# Substitutions in a minibinder against an acyl-CoA thioesterase

The surface covered by the binder combined a helix with an exposed β-strand edge, and offered both hydrophobic side chains and free backbone groups. It belonged to an acyl-CoA thioesterase from unclassified Chloroflexota, and its partner was a 69-residue minibinder. All structures and binding changes described here were predicted by computation, not observed in an experiment.

Target sequence: MASWTSAKRTDARHSRAVAEQARPVSASRTVMARAMLPSDANPWGNVHGGEIMKLIDSCAGAAAQRHSRSKVVTARIDELSFVAPVIVGDLVTATASVNEVGRTSMEVGVRVEAENTLTGKVVHVASAYLVFVAIDDQGRPRQLPPLLAETEDERARMEAAKKRRELRLQRPRRPEA

Starting binder sequence: SAADEALADRVVLQTMSMLKAVRESPRIPLEEMTLKFPRGGGRIIEVEVERDDDRAQVRELVEEGMARS

Co-folded model of the target and the binder:
Amino acid sequence: MASWTSAKRTDARHSRAVAEQARPVSASRTVMARAMLPSDANPWGNVHGGEIMKLIDSCAGAAAQRHSRSKVVTARIDELSFVAPVIVGDLVTATASVNEVGRTSMEVGVRVEAENTLTGKVVHVASAYLVFVAIDDQGRPRQLPPLLAETEDERARMEAAKKRRELRLQRPRRPEA
Amino acid sequence: SAADEALADRVVLQTMSMLKAVRESPRIPLEEMTLKFPRGGGRIIEVEVERDDDRAQVRELVEEGMARS
Repeated sequence: MASWTSAKRTDARHSRAVAEQARPVSASRTVMARAMLPSDANPWGNVHGGEIMKLIDSCAGAAAQRHSRSKVVTARIDELSFVAPVIVGDLVTATASVNEVGRTSMEVGVRVEAENTLTGKVVHVASAYLVFVAIDDQGRPRQLPPLLAETEDERARMEAAKKRRELRLQRPRRPEA
Repeated sequence: SAADEALADRVVLQTMSMLKAVRESPRIPLEEMTLKFPRGGGRIIEVEVERDDDRAQVRELVEEGMARS
């Protein structure tokens, strides 16, 4: 009776130990850059927001995968702000890192800048907070390793992310039409 | 006003472009998203859209967001 129970607990503990080491924020840091082409824009040279959105999601997803070492799905896009236009010829750079983790979900922050490579002028064009859920090979949510914040800025971003999560849980959703 | 109409048009087009990107990406099973656009003077147009909203529905949501900003 007792030895059977002990073997069962050992198996569960062994399985969890393989997945559970904490990872620093810096290990998730991801940078992606694209030079914007005429095919990314309308005929007047303004880059479509969807192209910027795809870069944001790809960069943030990679950061989430670096933390989780598993597949992820985008569960939510929060506070996606566009503050300046992007034009053809700009070098657009997205920078992402994990701000905060829950049990199976994590928030990734992304900053997007556009550089005119002829002048060197760099402008902040977008920022976003995205929520990803880590999934196993069967598509089920899986438990994440803890996040280690190592700097004051990382701790501040983690605290802000916790506040954003709390506010999301309280916010009414649009009624069904 | 003509300025408000132009801003609404731009916000609608950006939103539709982003919804297209979401719909075309198999890794994004997203049902809704919240977008924020600057209006000037520190004001924010907040638009909460669902995956299958069409252009007319997005236009209504943008106009509501502008009225609240």

In the starting model, the binder's first helix lay against target G49, G50, M53 and K54. The following loop crossed target V73 to I77, and the first strand paired with the backbone of target I77, L80 and F82. Acidic side chains reached toward target R171, R173 and R174. Each step was compared with the running best, initially this design. Residues below belong to the binder unless marked as the target's.

## Step 1: L61R

Entry for the L61R variant. Predicted verdict: a roughly equivalent binder. L61, in the second helix, had rested against target R174, whereas the arginine found no stable partner. Contacts elsewhere were both gained and lost, and the leucine's contribution appeared dispensable. The starting design remained the running best.

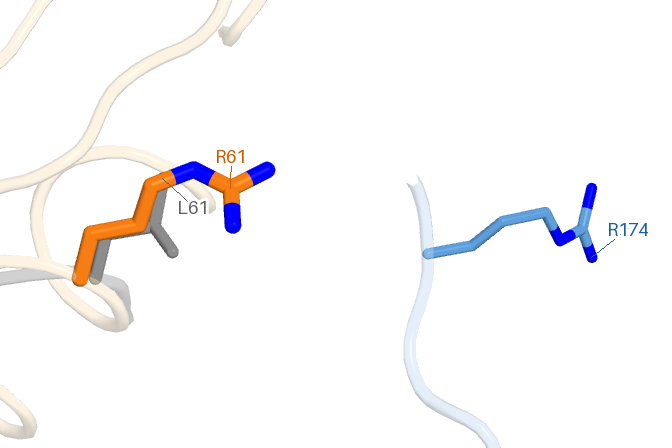
L61R beside target R174, with the old side chain in gray, the new one in orange and the target in blue. In every panel, a dashed line is a polar contact in that particular model; a bond that most other predictions lack is treated as absent in the text.

## Step 2: A21G

Once A21G was introduced, the predicted interaction weakened. A21, in the first helix, had sat against target G50 and K54, and the variant could not be placed reliably. Glycine removes the methyl group and makes a helix more flexible, either of which may have mattered. Alanine was kept.

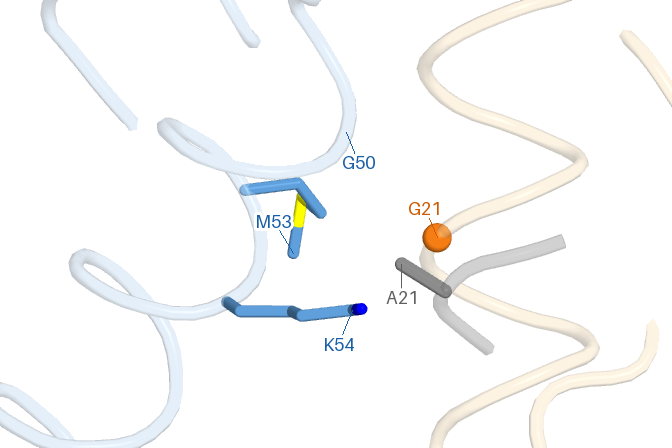
A21G with target G50, M53 and K54.

## Step 3: S17L

Under S17L, interaction with the target was predicted to be disfavoured. S17, also in the first helix, had hydrogen-bonded to the backbone of target G50. The variant's pose was uncertain, but a leucine side chain cannot make that bond and needs more room, which plausibly explained the loss. Serine stayed.

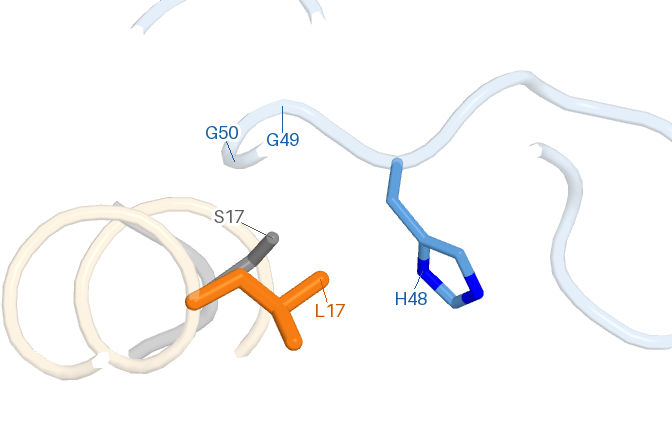
S17L with target H48, G49 and G50.

## Step 4: K36M

Entry for the K36M variant. Predicted verdict: an impaired binder. K36, in the first strand, had lain against target E79 and formed a salt bridge with it, while its backbone paired with target L80 and F82. No dependable arrangement emerged for the variant. Methionine is long like lysine but neutral, so the missing charge was the likely cause. The substitution was dropped.

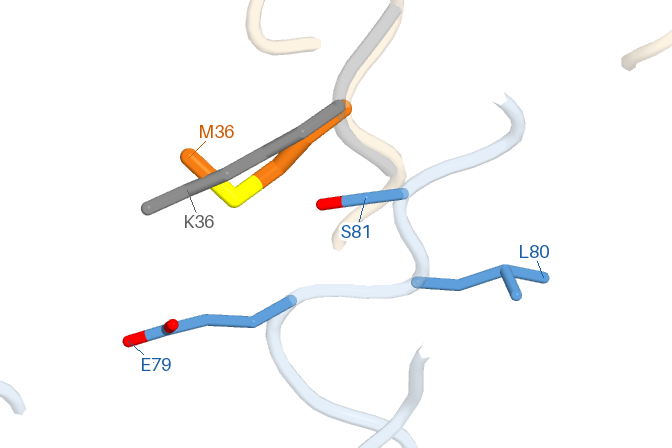
K36M with target E79, L80 and S81.

## Step 5: R27S

Once R27S was in place, the modelled interaction weakened. Loop residue R27 had only grazed target G61, V72, V73 and T74, and the serine variant had no well-defined position on the target. Such faint contacts did not explain the result. Arginine was retained.

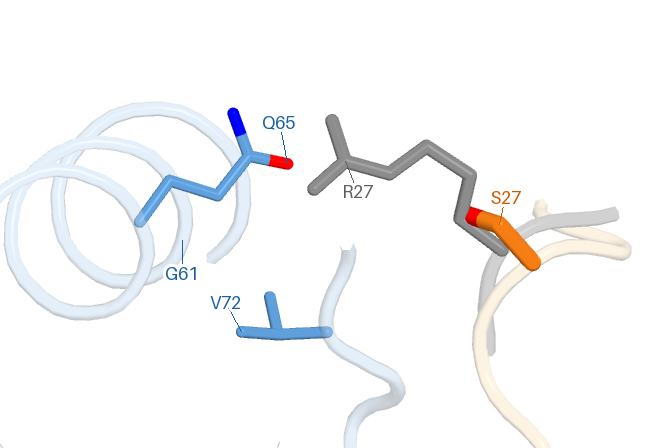
R27S laid onto the earlier design's pose, with target G61, Q65 and V72.

## Step 6: M18Q+I28Y+K36L

Under M18Q+I28Y+K36L, binding was computed to be strongly disfavoured. M18, in the first helix, had nestled among target M53, L80 and F82. I28, in the loop, had touched target D57 and T74, and K36 had held the salt bridge to target E79.

The variant could not be positioned with confidence. A polar amide in a hydrophobic patch, a bulkier loop residue and a lost charge were all plausible costs, but their shares could not be separated. None was carried forward.

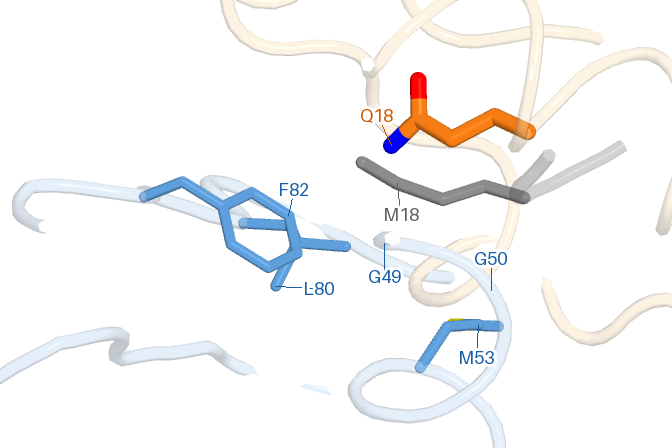
M18Q laid onto the earlier design's pose, with target G49, G50, M53, L80 and F82.

## Step 7: L30R

Entry for the L30R variant. Predicted verdict: a severely impaired binder. L30, in the loop, had lain across target A75, R76 and I77, and the variant's binding geometry was unresolved. Arginine probably gave up hydrophobic packing while bringing a positive charge near target R76. The starting design was still the running best.

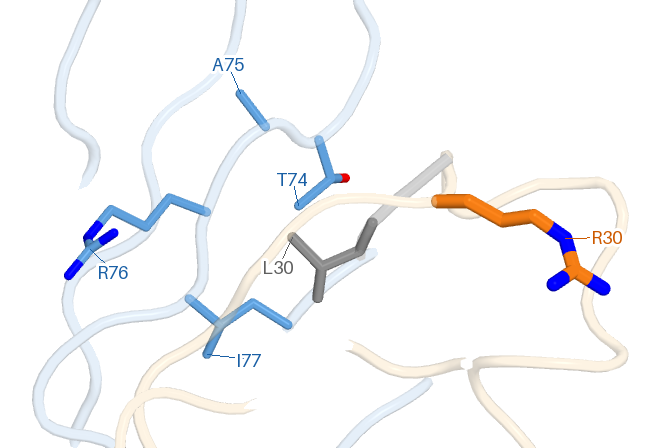
L30R laid onto the earlier design's pose, with target T74, A75, R76 and I77.

## Step 8: M18V

Once M18V was introduced, the predicted interaction strengthened greatly. Valine kept methionine's contacts with target M53, L80 and F82 and added target G49. Elsewhere, backbone hydrogen bonds appeared between R27 and target T74 and between T34 and target L80, and K36 met target S81.

A shorter side chain that was still hydrophobic may have let the helix sit closer, helping the loop and strand to settle along the target's backbone. This variant became the running best.

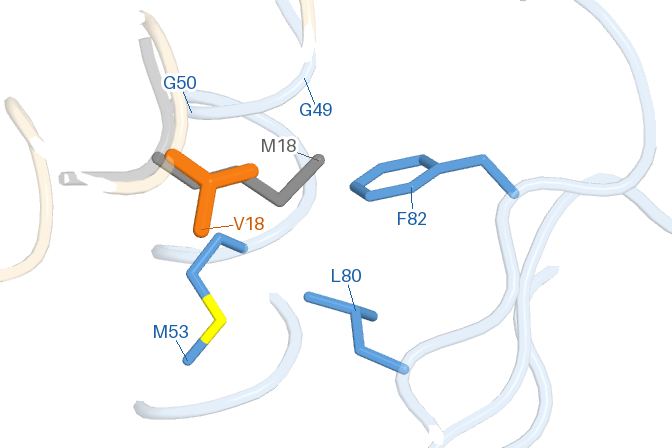
M18V with target G49, G50, M53, L80 and F82.

## Step 9: S17G+P29N+L35T

Under S17G+P29N+L35T, the modelled interaction was heavily disfavoured. In the running best, S17 had bonded to the backbone of target G50, loop residue P29 had touched target V73, and L35 in the first strand had leaned on target L80.

The variant gave no trustworthy pose. It lacked the serine hydroxyl, the proline's rigidity and some of the strand's hydrophobic bulk, and any of these could have contributed. The set was discarded.

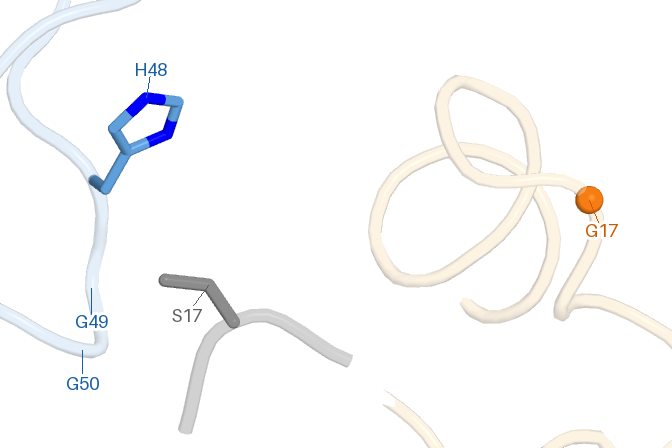
S17G laid onto the earlier design's pose, with target H48, G49 and G50.

## Step 10: R27D+L35R+L61K

Entry for the R27D+L35R+L61K variant. Predicted verdict: a greatly impaired binder. In the M18V background, R27 had been well engaged, with a salt bridge to target D57, a hydrogen bond to that residue's backbone, contact with target V72 and backbone pairing with target T74. L35 and L61 had touched target L80 and R174, respectively.

The variant's placement was uncertain. Aspartate might have repelled target D57, and arginine seemed a poor partner for target L80, though no single substitution could be blamed. The running best was unchanged.

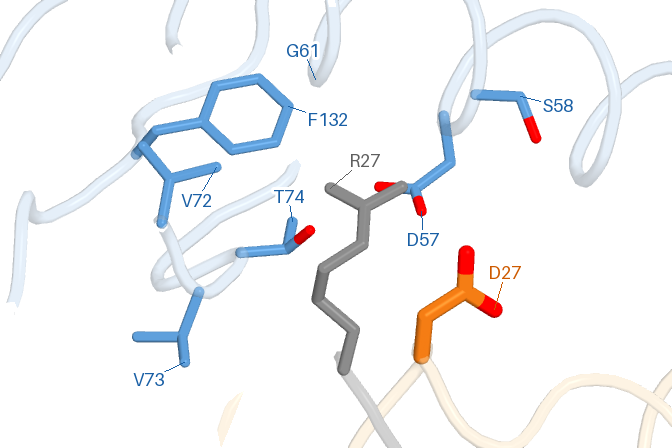
R27D laid onto the earlier design's pose, with target D57, S58, G61, V72, V73, T74 and F132.

## Step 11: L30M+E46R+E48D

Once L30M+E46R+E48D was introduced, the computed interaction weakened sharply. L30 had covered target A75, R76 and I77, while E46 and E48, in the second strand, had formed salt bridges with target R171.

No reliable complex was obtained. Reversing the charge at position 46 could have repelled target R171, but the shorter acid at 48 and the more flexible side chain at 30 were also possible causes. None was kept.

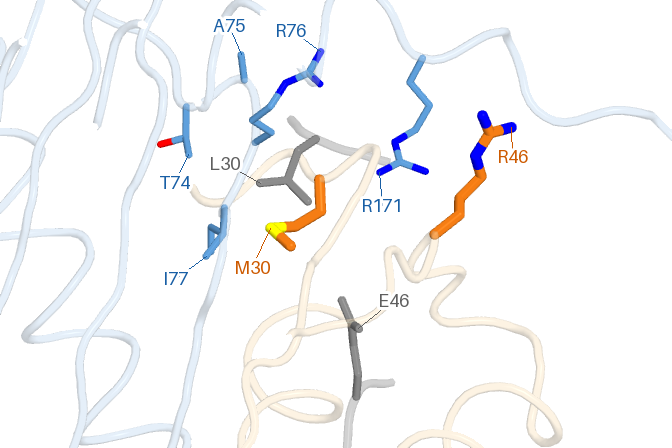
L30M and E46R with target T74, A75, R76, I77 and R171.

## Step 12: S17L

Under S17L, now made in the M18V background, binding was predicted to be strongly disfavoured. Leucine touched target H48 but lost serine's hydrogen bond to the backbone of target G50. Together with step 3, this suggested that a small hydrogen-bonding side chain suited this glycine-rich spot better than a large nonpolar one. Serine again stayed.

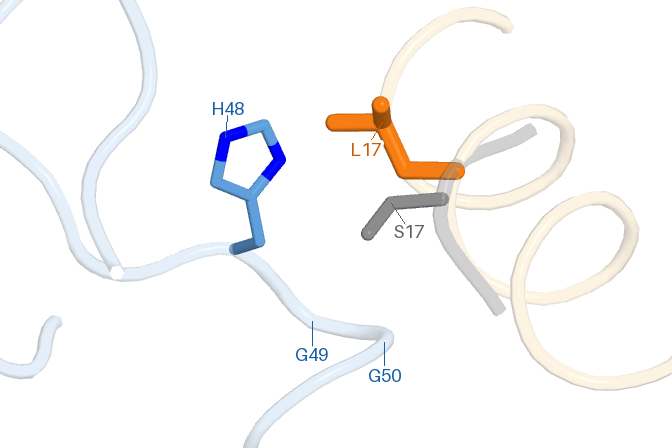
S17L beside target H48, G49 and G50.

## Step 13: K36A

Entry for the K36A variant. Predicted verdict: an impaired binder. Alanine preserved the backbone pairing with target L80 and F82 and the contact with target S81, but lost the packing and salt bridge with target E79. R27 also lost its bonds to target D57 and T74, while L30 gained a contact with target T74.

As with K36M, the result suggested that lysine's charge added something beyond strand pairing. Lysine was retained.

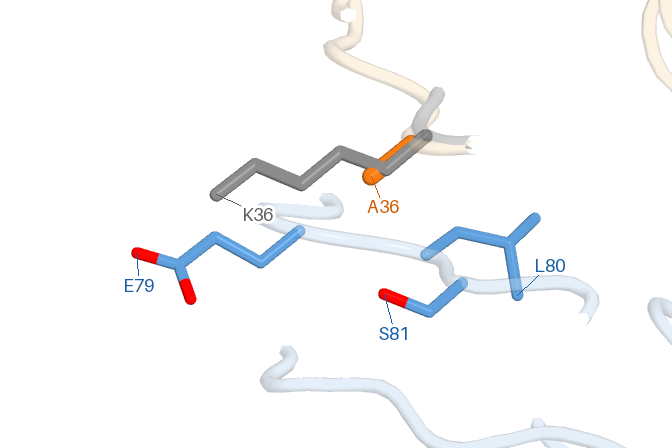
K36A with target E79, L80 and S81.

## Step 14: L13D+Q14F+E32S

Once L13D+Q14F+E32S was introduced, the predicted interaction strengthened greatly. In the first helix, Q14's hydrogen bond to the backbone of target G49 gave way to a phenyl ring lying against target G49 and F82. Position 13 had no lasting target contact before or after. In the first strand, E32's salt bridge with target R173 became a glancing contact from serine.

Elsewhere, A21 gained target M53 and L35 gained target F82. P29 loosened from target V73, T34 lost its backbone bond to target I77, and E48 lost its salt bridge to target R171. Fuller hydrophobic cover around target F82 was a plausible source of the gain, although Q14F was never tested alone. All three substitutions entered the running best.

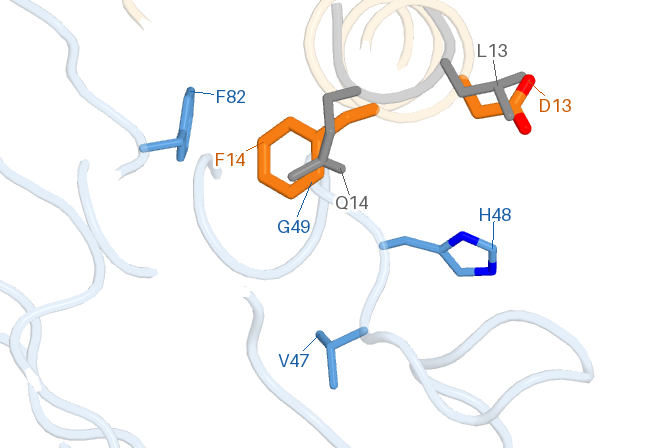
Q14F and L13D with target V47, H48, G49 and F82.

## Step 15: P29R

Under P29R, interaction with the target was predicted to be favoured. Proline had by now only brushed target T74. Arginine lay against target V73 and made a backbone hydrogen bond with target T74, while L30 lost contact with target A75.

Unlike proline, arginine has a backbone NH and no ring to constrain it, so the benefit may have come from better backbone pairing more than from charge. This variant became the running best.

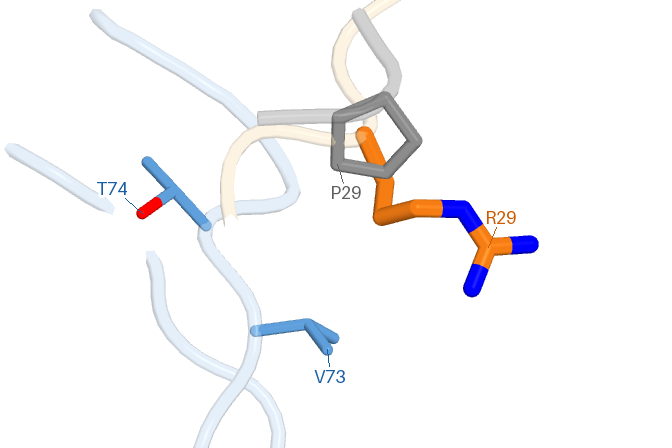
P29R with target V73 and T74.

## Step 16: R27E

Entry for the R27E variant. Predicted verdict: an impaired binder. Glutamate kept the backbone bond to target T74, but lost arginine's salt bridge and hydrogen bond to target D57 and its packing against target V72 and V73. It also placed a negative charge close to target D57, probably turning attraction into repulsion. The substitution was dropped.

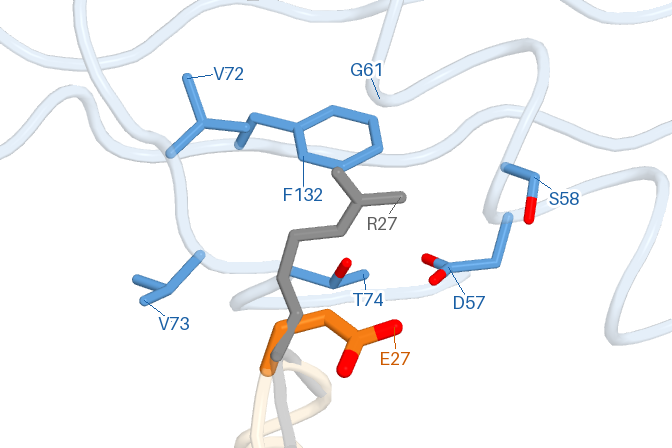
R27E with target D57, S58, G61, V72, V73, T74 and F132.

## Step 17: R27H

Once R27H was introduced, the modelled interaction weakened. Histidine retained only the backbone bond to target T74, and renewed packing of K36 against target E79 did not compensate. Shorter and mostly neutral, histidine seemed to lack the reach and charge to engage target D57. Arginine stayed.

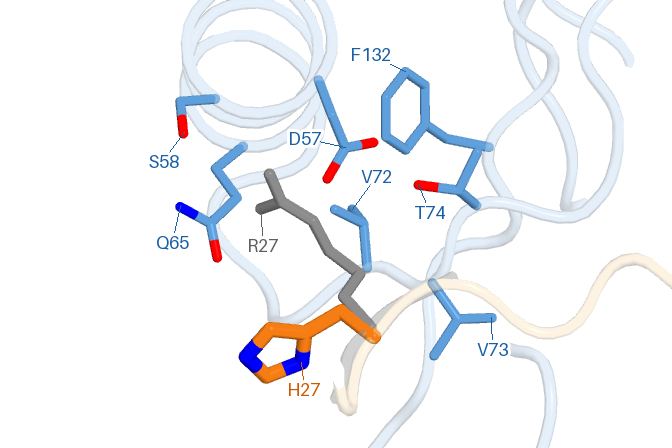
R27H with target D57, S58, Q65, V72, V73, T74 and F132.

## L13D+Q14F+M18V+P29R+E32S

The highest-ranked variant was that of step 15, which also carried the substitutions of steps 8 and 14. It was predicted to bind far better than the starting design, and its interface was modelled with confidence.

Final binder sequence: SAADEALADRVVDFTMSVLKAVRESPRIRLESMTLKFPRGGGRIIEVEVERDDDRAQVRELVEEGMARS

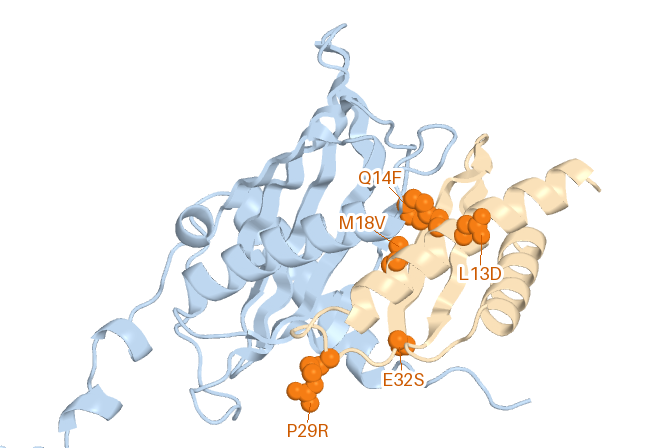
The whole final complex, with the target in pale blue, the binder in pale orange and the side chains that differ from the start as orange spheres.

## What this target wanted from a binder

The predictions favoured close hydrophobic cover of target G49, G50, M53, L80 and F82. In the first helix, this meant a compact valine at position 18, alanine at 21 and, as part of a combined change, phenylalanine at 14. A small serine at 17 bonded to the backbone of target G50. From the first strand, L35, F37 and P38 extended the cover over target L80, F82 and V83.

They also favoured backbone pairing along the target's strand edge, supported by complementary charges. R27 and R29 paired with target T74, and K36 with target L80 and F82, while the long positive side chains at 27 and 36 reached target D57 and E79, respectively. Nonpolar I28 and L30 seated the loop. The outlying salt bridges to target arginines were absent from the final interface and appeared less important.

The changes to avoid, by these predictions, were leucine at 17, glycine at 21, arginine at 30 and any loss of positive charge at 27 or 36. Methionine at 18 and proline at 29 ranked below their replacements, probably because they hindered a close fit to the target's backbone.